# Nanobody mutations against a PilZ domain-containing protein

Target, a PilZ domain-containing protein from Pseudomonadota: MSHADHPAYCPPSYPSDRRSAVRSRIHLSVSLITPAGDLHAATLTNISSLGFRIRSEYGVTLGRFLSLDIPQLTRYSGWVAWSYSDEFGLDVANPIPQKVIDHILALAAVKA

Starting nanobody, numbered sequentially: QVQLVESGGGLVQAGGSLRLSCTASGYSVSNLPIAWYRQAPGKERELVAAIDRDGITDYADSVKGRFTISRDNTKNTVSLQMDSLKPEDTAVYYCNARLLRRGSSDADRFWGQGTQVTVSS

Here is the predicted structure of the unmutated complex.
């Protein structure tokens, strides 16, 4: 299934073809930042160019902005796209370059 | 079926203004995150402005203070007011919405067909 319901206007997925972004498993401690500036602990469990899968006890609300702070790197802003149990998906505003994804994966491997 | 239709694009002189509109059919925009993206020839598509379900807005640094995103739930539209336009704002502007769902890891994204904005110097 394509990532968009518009076959003629399916945007390119970096670095994937027309189907979906490549997802990588990860385990990395991160912080969630609400628009009000509140911080909440979380764990990054999956990463792709289009977003993150995150585990946290913080109760997210679908469709709200939320920022993800990755220690020693940077902050990513996005929207809560789905939630289930103690996990949720955060869609990032701009696709994450593969070199940056590789760097994040390397950070998680060193910290483990 | 959800359809997004952009309008309001055109040719304008630098320093001028345009107002883009994105109207949804087949679904309400009232509780959805809606965003405007743009793509200039030879460049990656980039976020311009976004509004979340609670009306909190976010903007690309290059447009802060010049562009304003707003939602009108009575017209099922999201608008982008673009003031103090510059030639580097020349691009096709796309409206983007996504369906929110529970109990799934998949995402549904919807794009309009785009509206051209051309800013002459």
């Amino acid at each position: 299934m394509s990532h968009a319901d518009h076959p003629a206007y399916c945007p390119p997925s970096y670095p994937s073809d027309r189907r979906s972004a490549v997802r990588s498993r990860i385990h990395l401690s991160v912080s969630l930042i609400t628009p009000a500036g509140d911080l909440h602990a979380a764990t990054l469990t999956n990463i792709s160019s289009l977003g993150f899968r995150i585990r946290s006890e913080y109760g997210v609300t679908l469709g709200r902005f939320l920022s993800l702070d990755i220690p020693q790197l940077t902050r990513y802003s996005g929207w809560v796209a789905w939630s289930y149990s103690d996990e949720f998906g955060l869609d990032v505003a701009n696709p994450i370059p593969q070199k940056v994804i590789d760097h994040i994966l390397a950070l998680a491997a060193v910290k483990a | 079926q959800v359809q997004l239709v952009e309008s309001g694009g055109g040719l304008v002189q630098a320093g001028g203004s345009l107002r883009l509109s994105c109207t949804a059919s087949g679904y309400s925009v009232s509780n959805l995150p809606i965003a405007w993206y743009r793509q200039a020839p030879g460049k990656e598509r980039e976020l311009v402005a976004a509004i979340d379900r609670d009306g909190i807005t976010d903007y690309a640094d290059s447009v802060k203070g010049r562009f304003t995103i707003s939602r009108d739930n009575t017209k099922n539209t999201v608008s982008l007011q673009m003031d103090s336009l510059k030639p580097e704002d020349t691009a096709v502007y796309y409206c983007n919405a996504r369906l929110l769902r529970r109990g799934s890891s998949d995402a549904d994204r919807f794009w309009g067909q785009g509206t051209q904005v051309t800013v002459s110097s």

All structures and outcomes here are computed predictions, untested by experiment.

## Trial 1: isoleucine 56 to tyrosine

Against the target, the Tyr56 form is predicted to perform on a par with the starting design, which stays. Binder Ile56 rests on target Pro35 and Phe65; tyrosine keeps only Pro35 as the pose shifts.

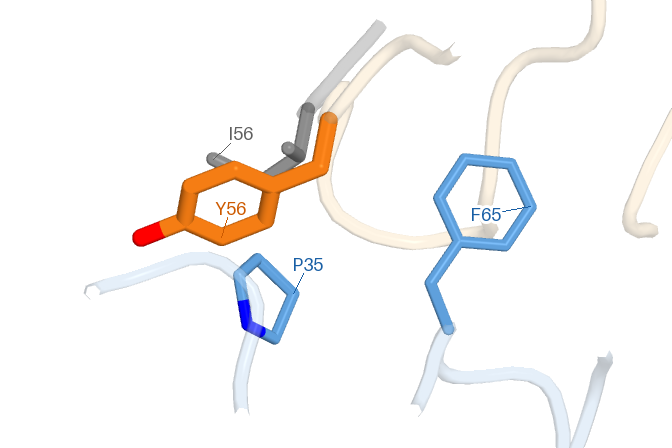
Isoleucine 56 (gray) to tyrosine (orange), with target Pro35 and Phe65 in blue. The close-ups each come from a single predicted structure, whose polar contacts are dashed; the text counts only contacts that most of the models share.

## Trial 2: leucine 100 to phenylalanine

With this mutation, predicted binding improves, and Phe100 is carried forward. Leucine touches target Leu62, Gly63 and Ala81. In a shifted pose, phenylalanine covers target Gly63, Trp79, Val80, Ala81 and Asp91. Its flat ring probably suits this largely nonpolar strand surface.

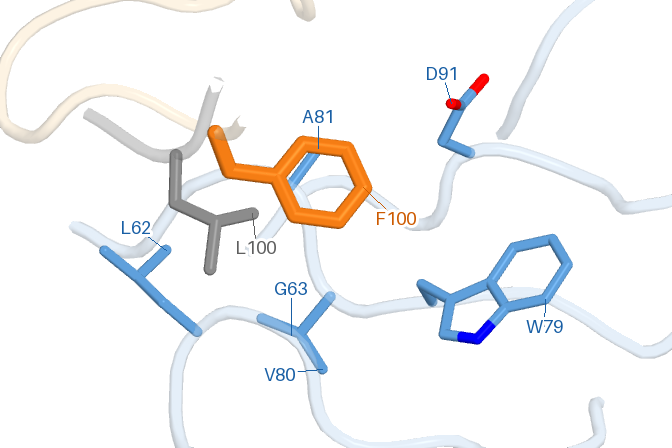
Leucine 100 to phenylalanine, with target Gly63, Trp79, Val80 and Ala81.

## Trial 3: proline 33 to tyrosine

Here is what Tyr33 does to this binder: it lowers predicted affinity sharply. Proline lies against target Gly63 and Trp79. Tyrosine gives up Gly63, reaches target Phe65 and hydrogen-bonds to Trp79. Despite those gains, the site may need proline's compactness or rigidity.

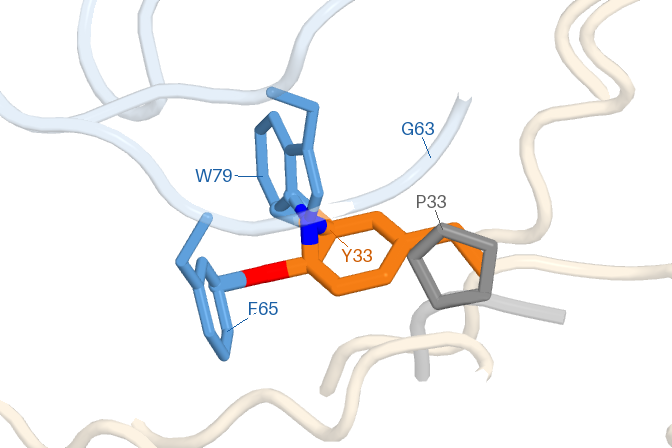
Proline 33 to tyrosine, with target Gly63, Phe65 and Trp79.

## Trial 4: arginine 53 to lysine

Lys53 is expected to leave the binder holding the target about as tightly, and is not kept. Arginine touches target Thr61 and Gly63 and hydrogen-bonds to the Leu62 backbone. Lysine, in a shifted pose, rests on Leu62 and Gly63 near the like-charged target Arg64. That hydrogen bond seems dispensable.

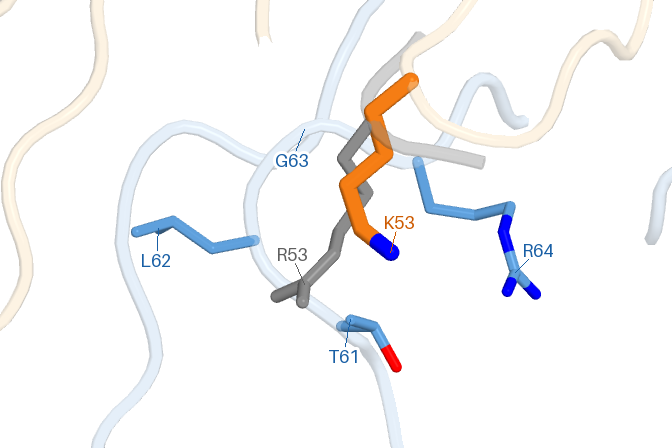
Arginine 53 to lysine, with target Thr61, Leu62, Gly63 and Arg64.

## Trial 5: alanine 35 to valine, aspartate 52 to tyrosine, isoleucine 56 to tryptophan

Compared with the best design so far, these mutations produce far looser predicted binding. Beforehand, binder Ala35 grazes target Trp79, Asp52 meets target Arg64 and Phe65, and Ile56 touches target Pro35. The variant cannot be placed reliably. All three side chains grow, so crowding is plausible, but no single mutation can be blamed.

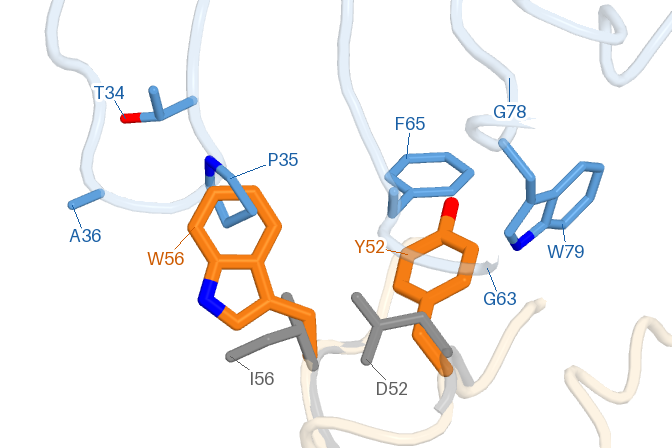
Aspartate 52 to tyrosine and isoleucine 56 to tryptophan, overlaid on the earlier pose, with target Pro35, Phe65 and Trp79.

## Trial 6: aspartate 108 to glutamate

The binder with Glu108 is a comparable predicted hit to the best design so far, which stands. Aspartate only brushes target Asp17, and glutamate finds no stable partner, so little seems at stake here.

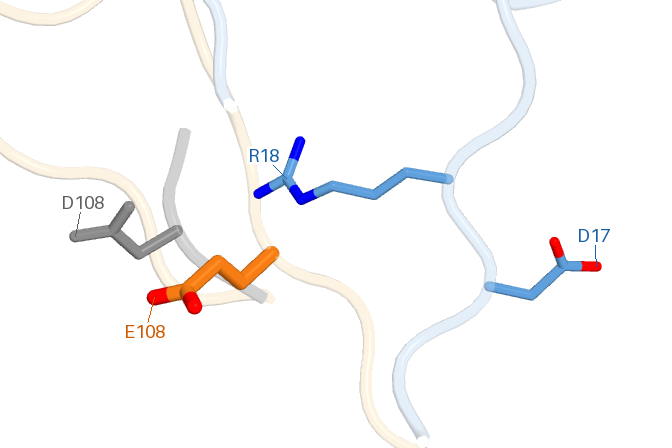
Aspartate 108 to glutamate, with target Asp17 and Arg18.

## Trial 7: alanine 107 to isoleucine

The Ile107 form is predicted to perform better than the best design so far, and replaces it. Alanine hardly reaches target Asp17 and Asp91. As the pose shifts, isoleucine settles on target Ala81 and Asp91, probably extending the patch that binder Phe100 covers.

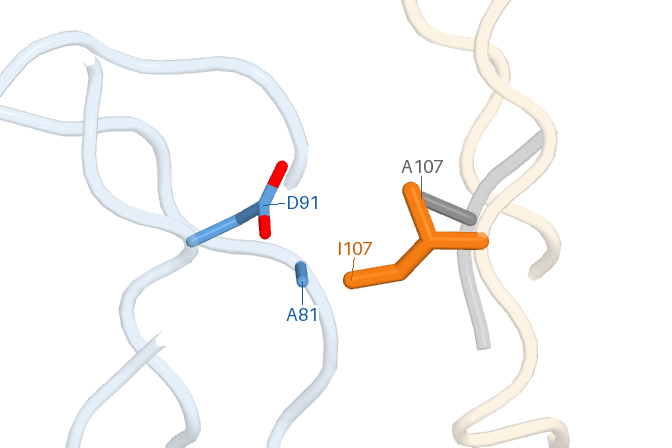
Alanine 107 to isoleucine, with target Ala81 and Asp91.

## Trial 8: phenylalanine 100 to arginine, arginine 101 to glutamine, phenylalanine 110 to tyrosine

With these mutations, predicted binding suffers badly. Binder Arg100 trades the ring's broad packing for contact with target Trp82 and a hydrogen bond to the Ala81 backbone. Binder position 101 stays marginal, and position 110 loses target Ser16. Losing Phe100 may be the cause, but this trial does not isolate it.

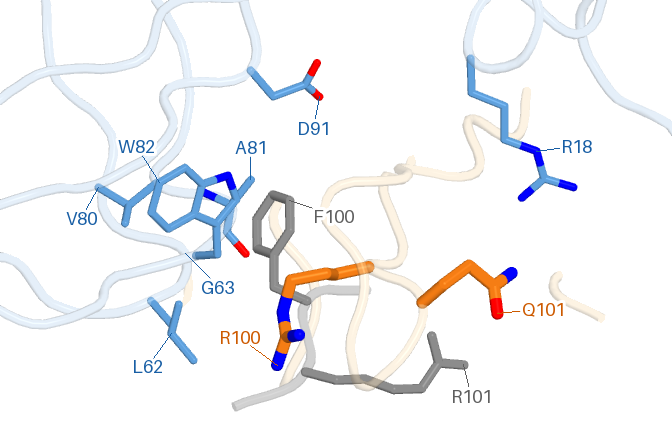
Phenylalanine 100 to arginine and arginine 101 to glutamine, with target Arg18, Leu62, Ala81 and Trp82.

## Trial 9: aspartate 52 to histidine

His52 lowers this binder's predicted affinity. Aspartate lies against target Arg64 and Phe65 and hydrogen-bonds to the Phe65 backbone. Histidine still touches Phe65 but leaves Arg64 and bonds to target Trp79 instead, while binder Ala35 and Ala50 lose Trp79. A small acid probably fits better beside the arginine.

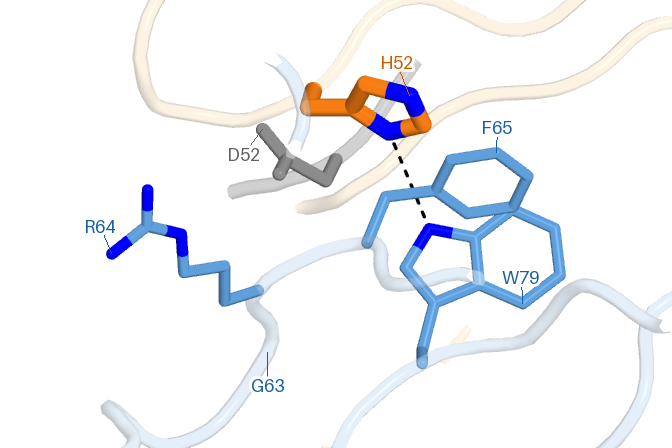
Aspartate 52 to histidine, with target Arg64, Phe65 and Trp79.

## Trial 10: phenylalanine 100 to glutamate

Glu100 is expected to leave the binder holding the target far less tightly. The pose shifts, and the ring's whole footprint gives way to contact with target Leu62 alone. A carboxylate is probably unwelcome on a nonpolar patch bordered by target Asp91.

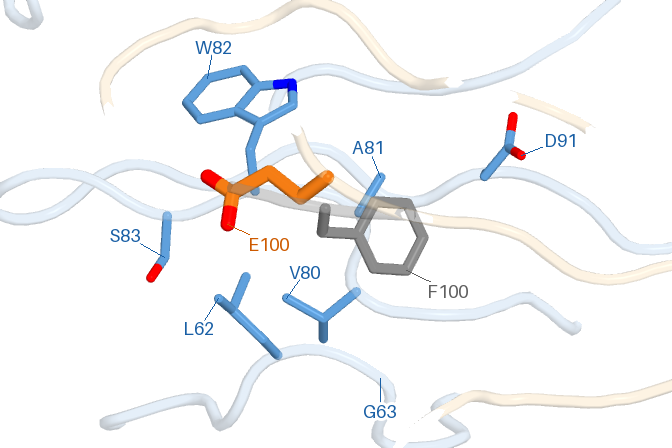
Phenylalanine 100 to glutamate, with target Leu62, Ala81 and Asp91.

## Trial 11: serine 104 to isoleucine

Compared with the best design so far, Ile104 produces looser predicted binding. Serine skims target Ala81 and Trp82, and isoleucine skims only Trp82. These faint contacts do not explain the loss.

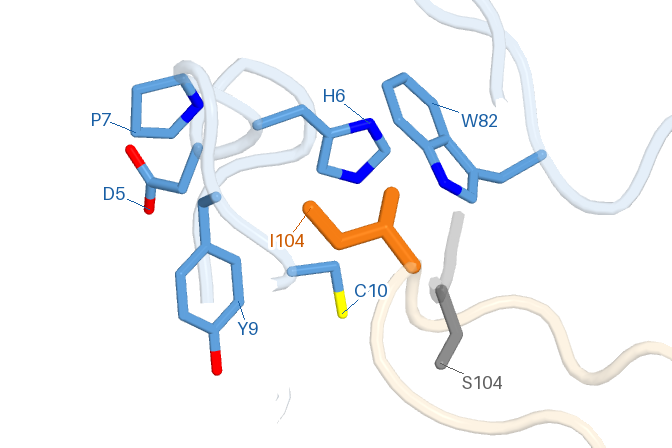
Serine 104 to isoleucine, the old binder overlaid on the new pose, with target His6, Tyr9 and Trp82.

## Trial 12: phenylalanine 100 to tryptophan

The binder with Trp100 is a far weaker predicted hit than the best design so far. Tryptophan touches target Leu62 and Gly63 but loses Trp79, Val80, Ala81 and Asp91. Being aromatic is apparently not enough: the larger ring may not fit where phenylalanine sits.

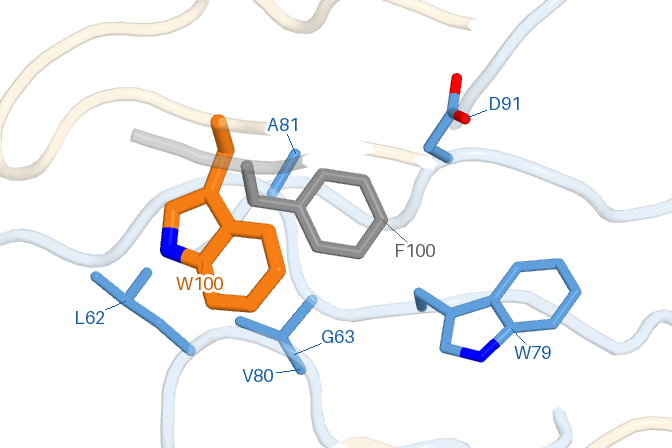
Phenylalanine 100 to tryptophan, with target Leu62, Gly63, Trp79 and Ala81.

## Trial 13: arginine 102 to lysine

The Lys102 form is predicted to perform on a par with the best design so far, and is not kept. Both side chains are positive and only graze target Leu62.

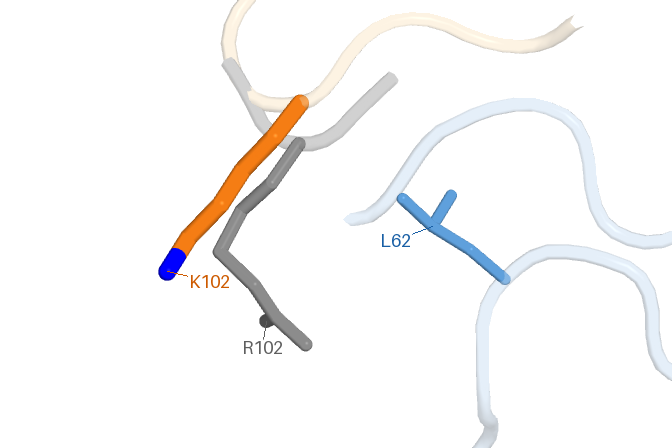
Arginine 102 to lysine, with target Leu62.

## Trial 14: aspartate 58 to phenylalanine

With this mutation, predicted binding improves, and Phe58 joins Phe100 and Ile107. Both old and new CDR2 side chains touch target Phe65, but a ring probably makes a better neighbor for it than a charge. Nearby, binder Leu47 also reaches Phe65, and binder Asp52 forms a salt bridge with target Arg64.

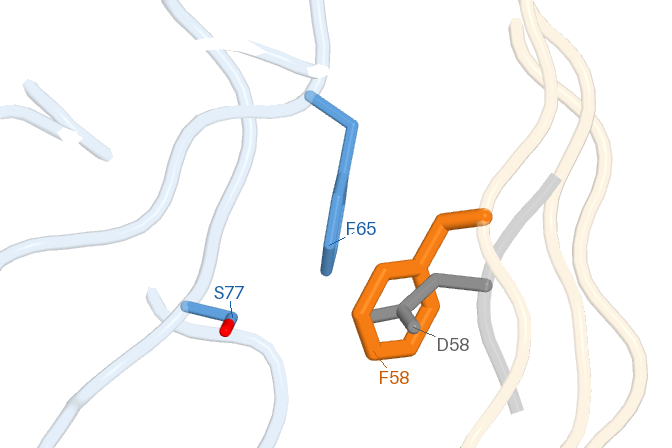
Aspartate 58 to phenylalanine, with target Phe65 and Ser77.

## Trial 15: aspartate 108 to glutamate

On the updated binder, Glu108 keeps predicted affinity about the same, and is not adopted. Aspartate now has a salt bridge with target Arg18, whereas glutamate merely brushes target Ser16 and Asp17. That bridge seems to contribute little.

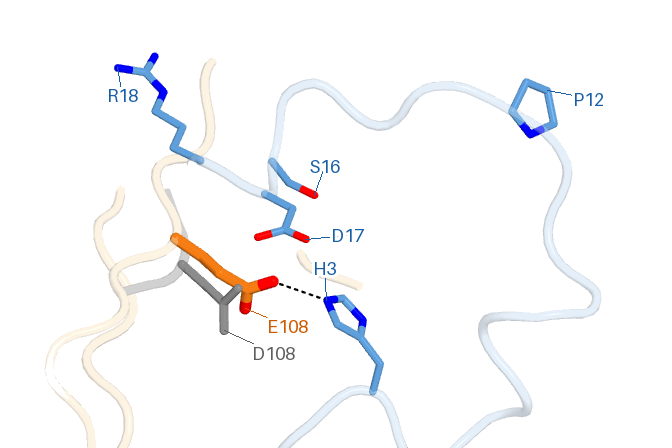
Aspartate 108 to glutamate, with target Ser16, Asp17 and Arg18.

## Trial 16: serine 104 to alanine, aspartate 106 to leucine, arginine 109 to lysine

These mutations are expected to leave the binder holding the target less tightly. Binder position 104 stays marginal. Leu106 swaps a hydrogen bond to target His6 and a salt bridge with Arg18 for packing along target Arg18 to Ser20. Lys109 retains the bridge to target Asp91, but the pose shifts and binder Phe100 loses that residue. The individual effects cannot be separated.

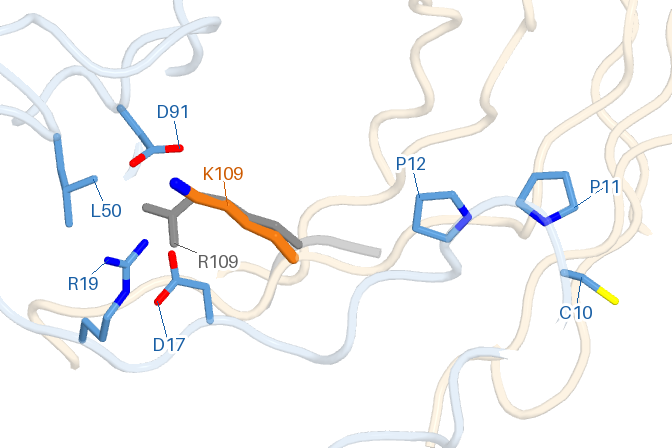
Arginine 109 to lysine, with target Asp17 and Asp91.

## Trial 17: phenylalanine 58 to leucine, serine 105 to leucine, arginine 109 to tyrosine

Compared with the best design so far, this set produces looser predicted binding. Binder Leu58 keeps target Phe65 and adds Ser77, while Leu105 keeps target Trp82 but loses His3. Tyr109 replaces the salt bridge to target Asp91 with a hydrogen bond and packing. The lost charge pair or the lost ring at 58 could each matter.

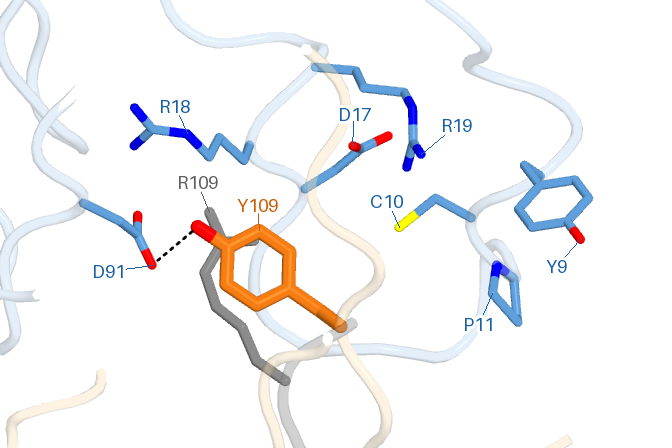
Arginine 109 to tyrosine, with target Asp17 and Asp91.

## Trial 18: serine 105 to proline, isoleucine 107 to arginine, arginine 109 to glutamate

The binder with these mutations is a stronger predicted hit than the best design so far, and all three are kept. Arg107 preserves packing against target Ala81 and forms a salt bridge with Asp91. Binder positions 98 and 109 lose their bridges to that aspartate, and Glu109 has no stable partner. Pro105 gives up target His3 and Trp82, only grazing Tyr9. Arg107 may usefully combine packing and charge pairing, though no variant isolates it.

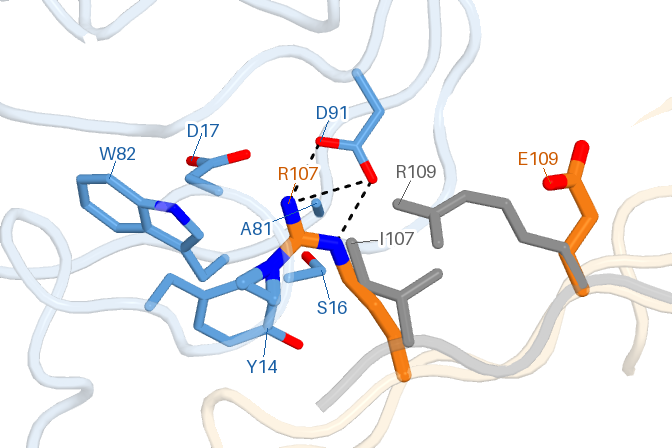
Isoleucine 107 to arginine and arginine 109 to glutamate, the old binder overlaid on the new pose, with target Ala81 and Asp91.

## The final design

The best design overall comes from trial 18 and carries Phe58, Phe100, Pro105, Arg107 and Glu109. It is predicted to bind far better than the start, with a confidently modelled interface.

Final sequence: QVQLVESGGGLVQAGGSLRLSCTASGYSVSNLPIAWYRQAPGKERELVAAIDRDGITFYADSVKGRFTISRDNTKNTVSLQMDSLKPEDTAVYYCNARLFRRGSPDRDEFWGQGTQVTVSS

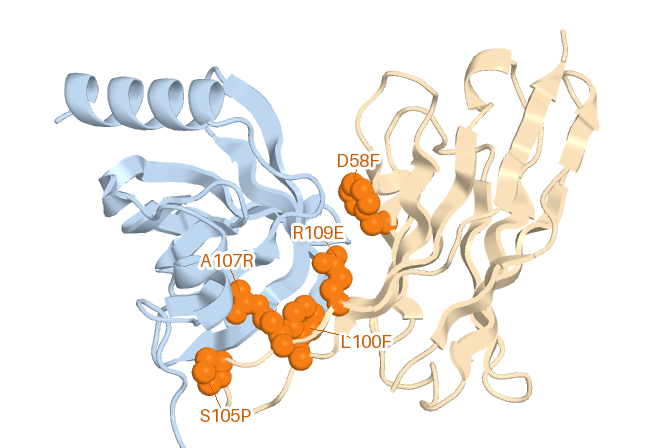
The final complex, with the target pale blue, the binder pale orange and side chains that differ from the start as orange spheres.

## What this target wants

The predictions favor covering the target's strand surface around Gly63, Phe65, Trp79 and Ala81 with well-fitted nonpolar groups. At binder position 100 they favor phenylalanine over leucine, and strongly over tryptophan or glutamate. They also favor phenylalanine at 58, against target Phe65, and compact proline at 33. Binder framework residues Tyr37 and Leu47, never varied, hold target Ala93 and Asn94.

The favored design also pairs the neighboring charges: binder Asp52 and Asp54 meet target Arg64, and binder Arg107 meets target Asp91 while reaching Ala81.

The predictions disfavor charge or extra bulk at binder position 100, tyrosine at 33, histidine at 52 and isoleucine at 104. Charge-preserving swaps at 53, 102 and 108 offer no predicted gain.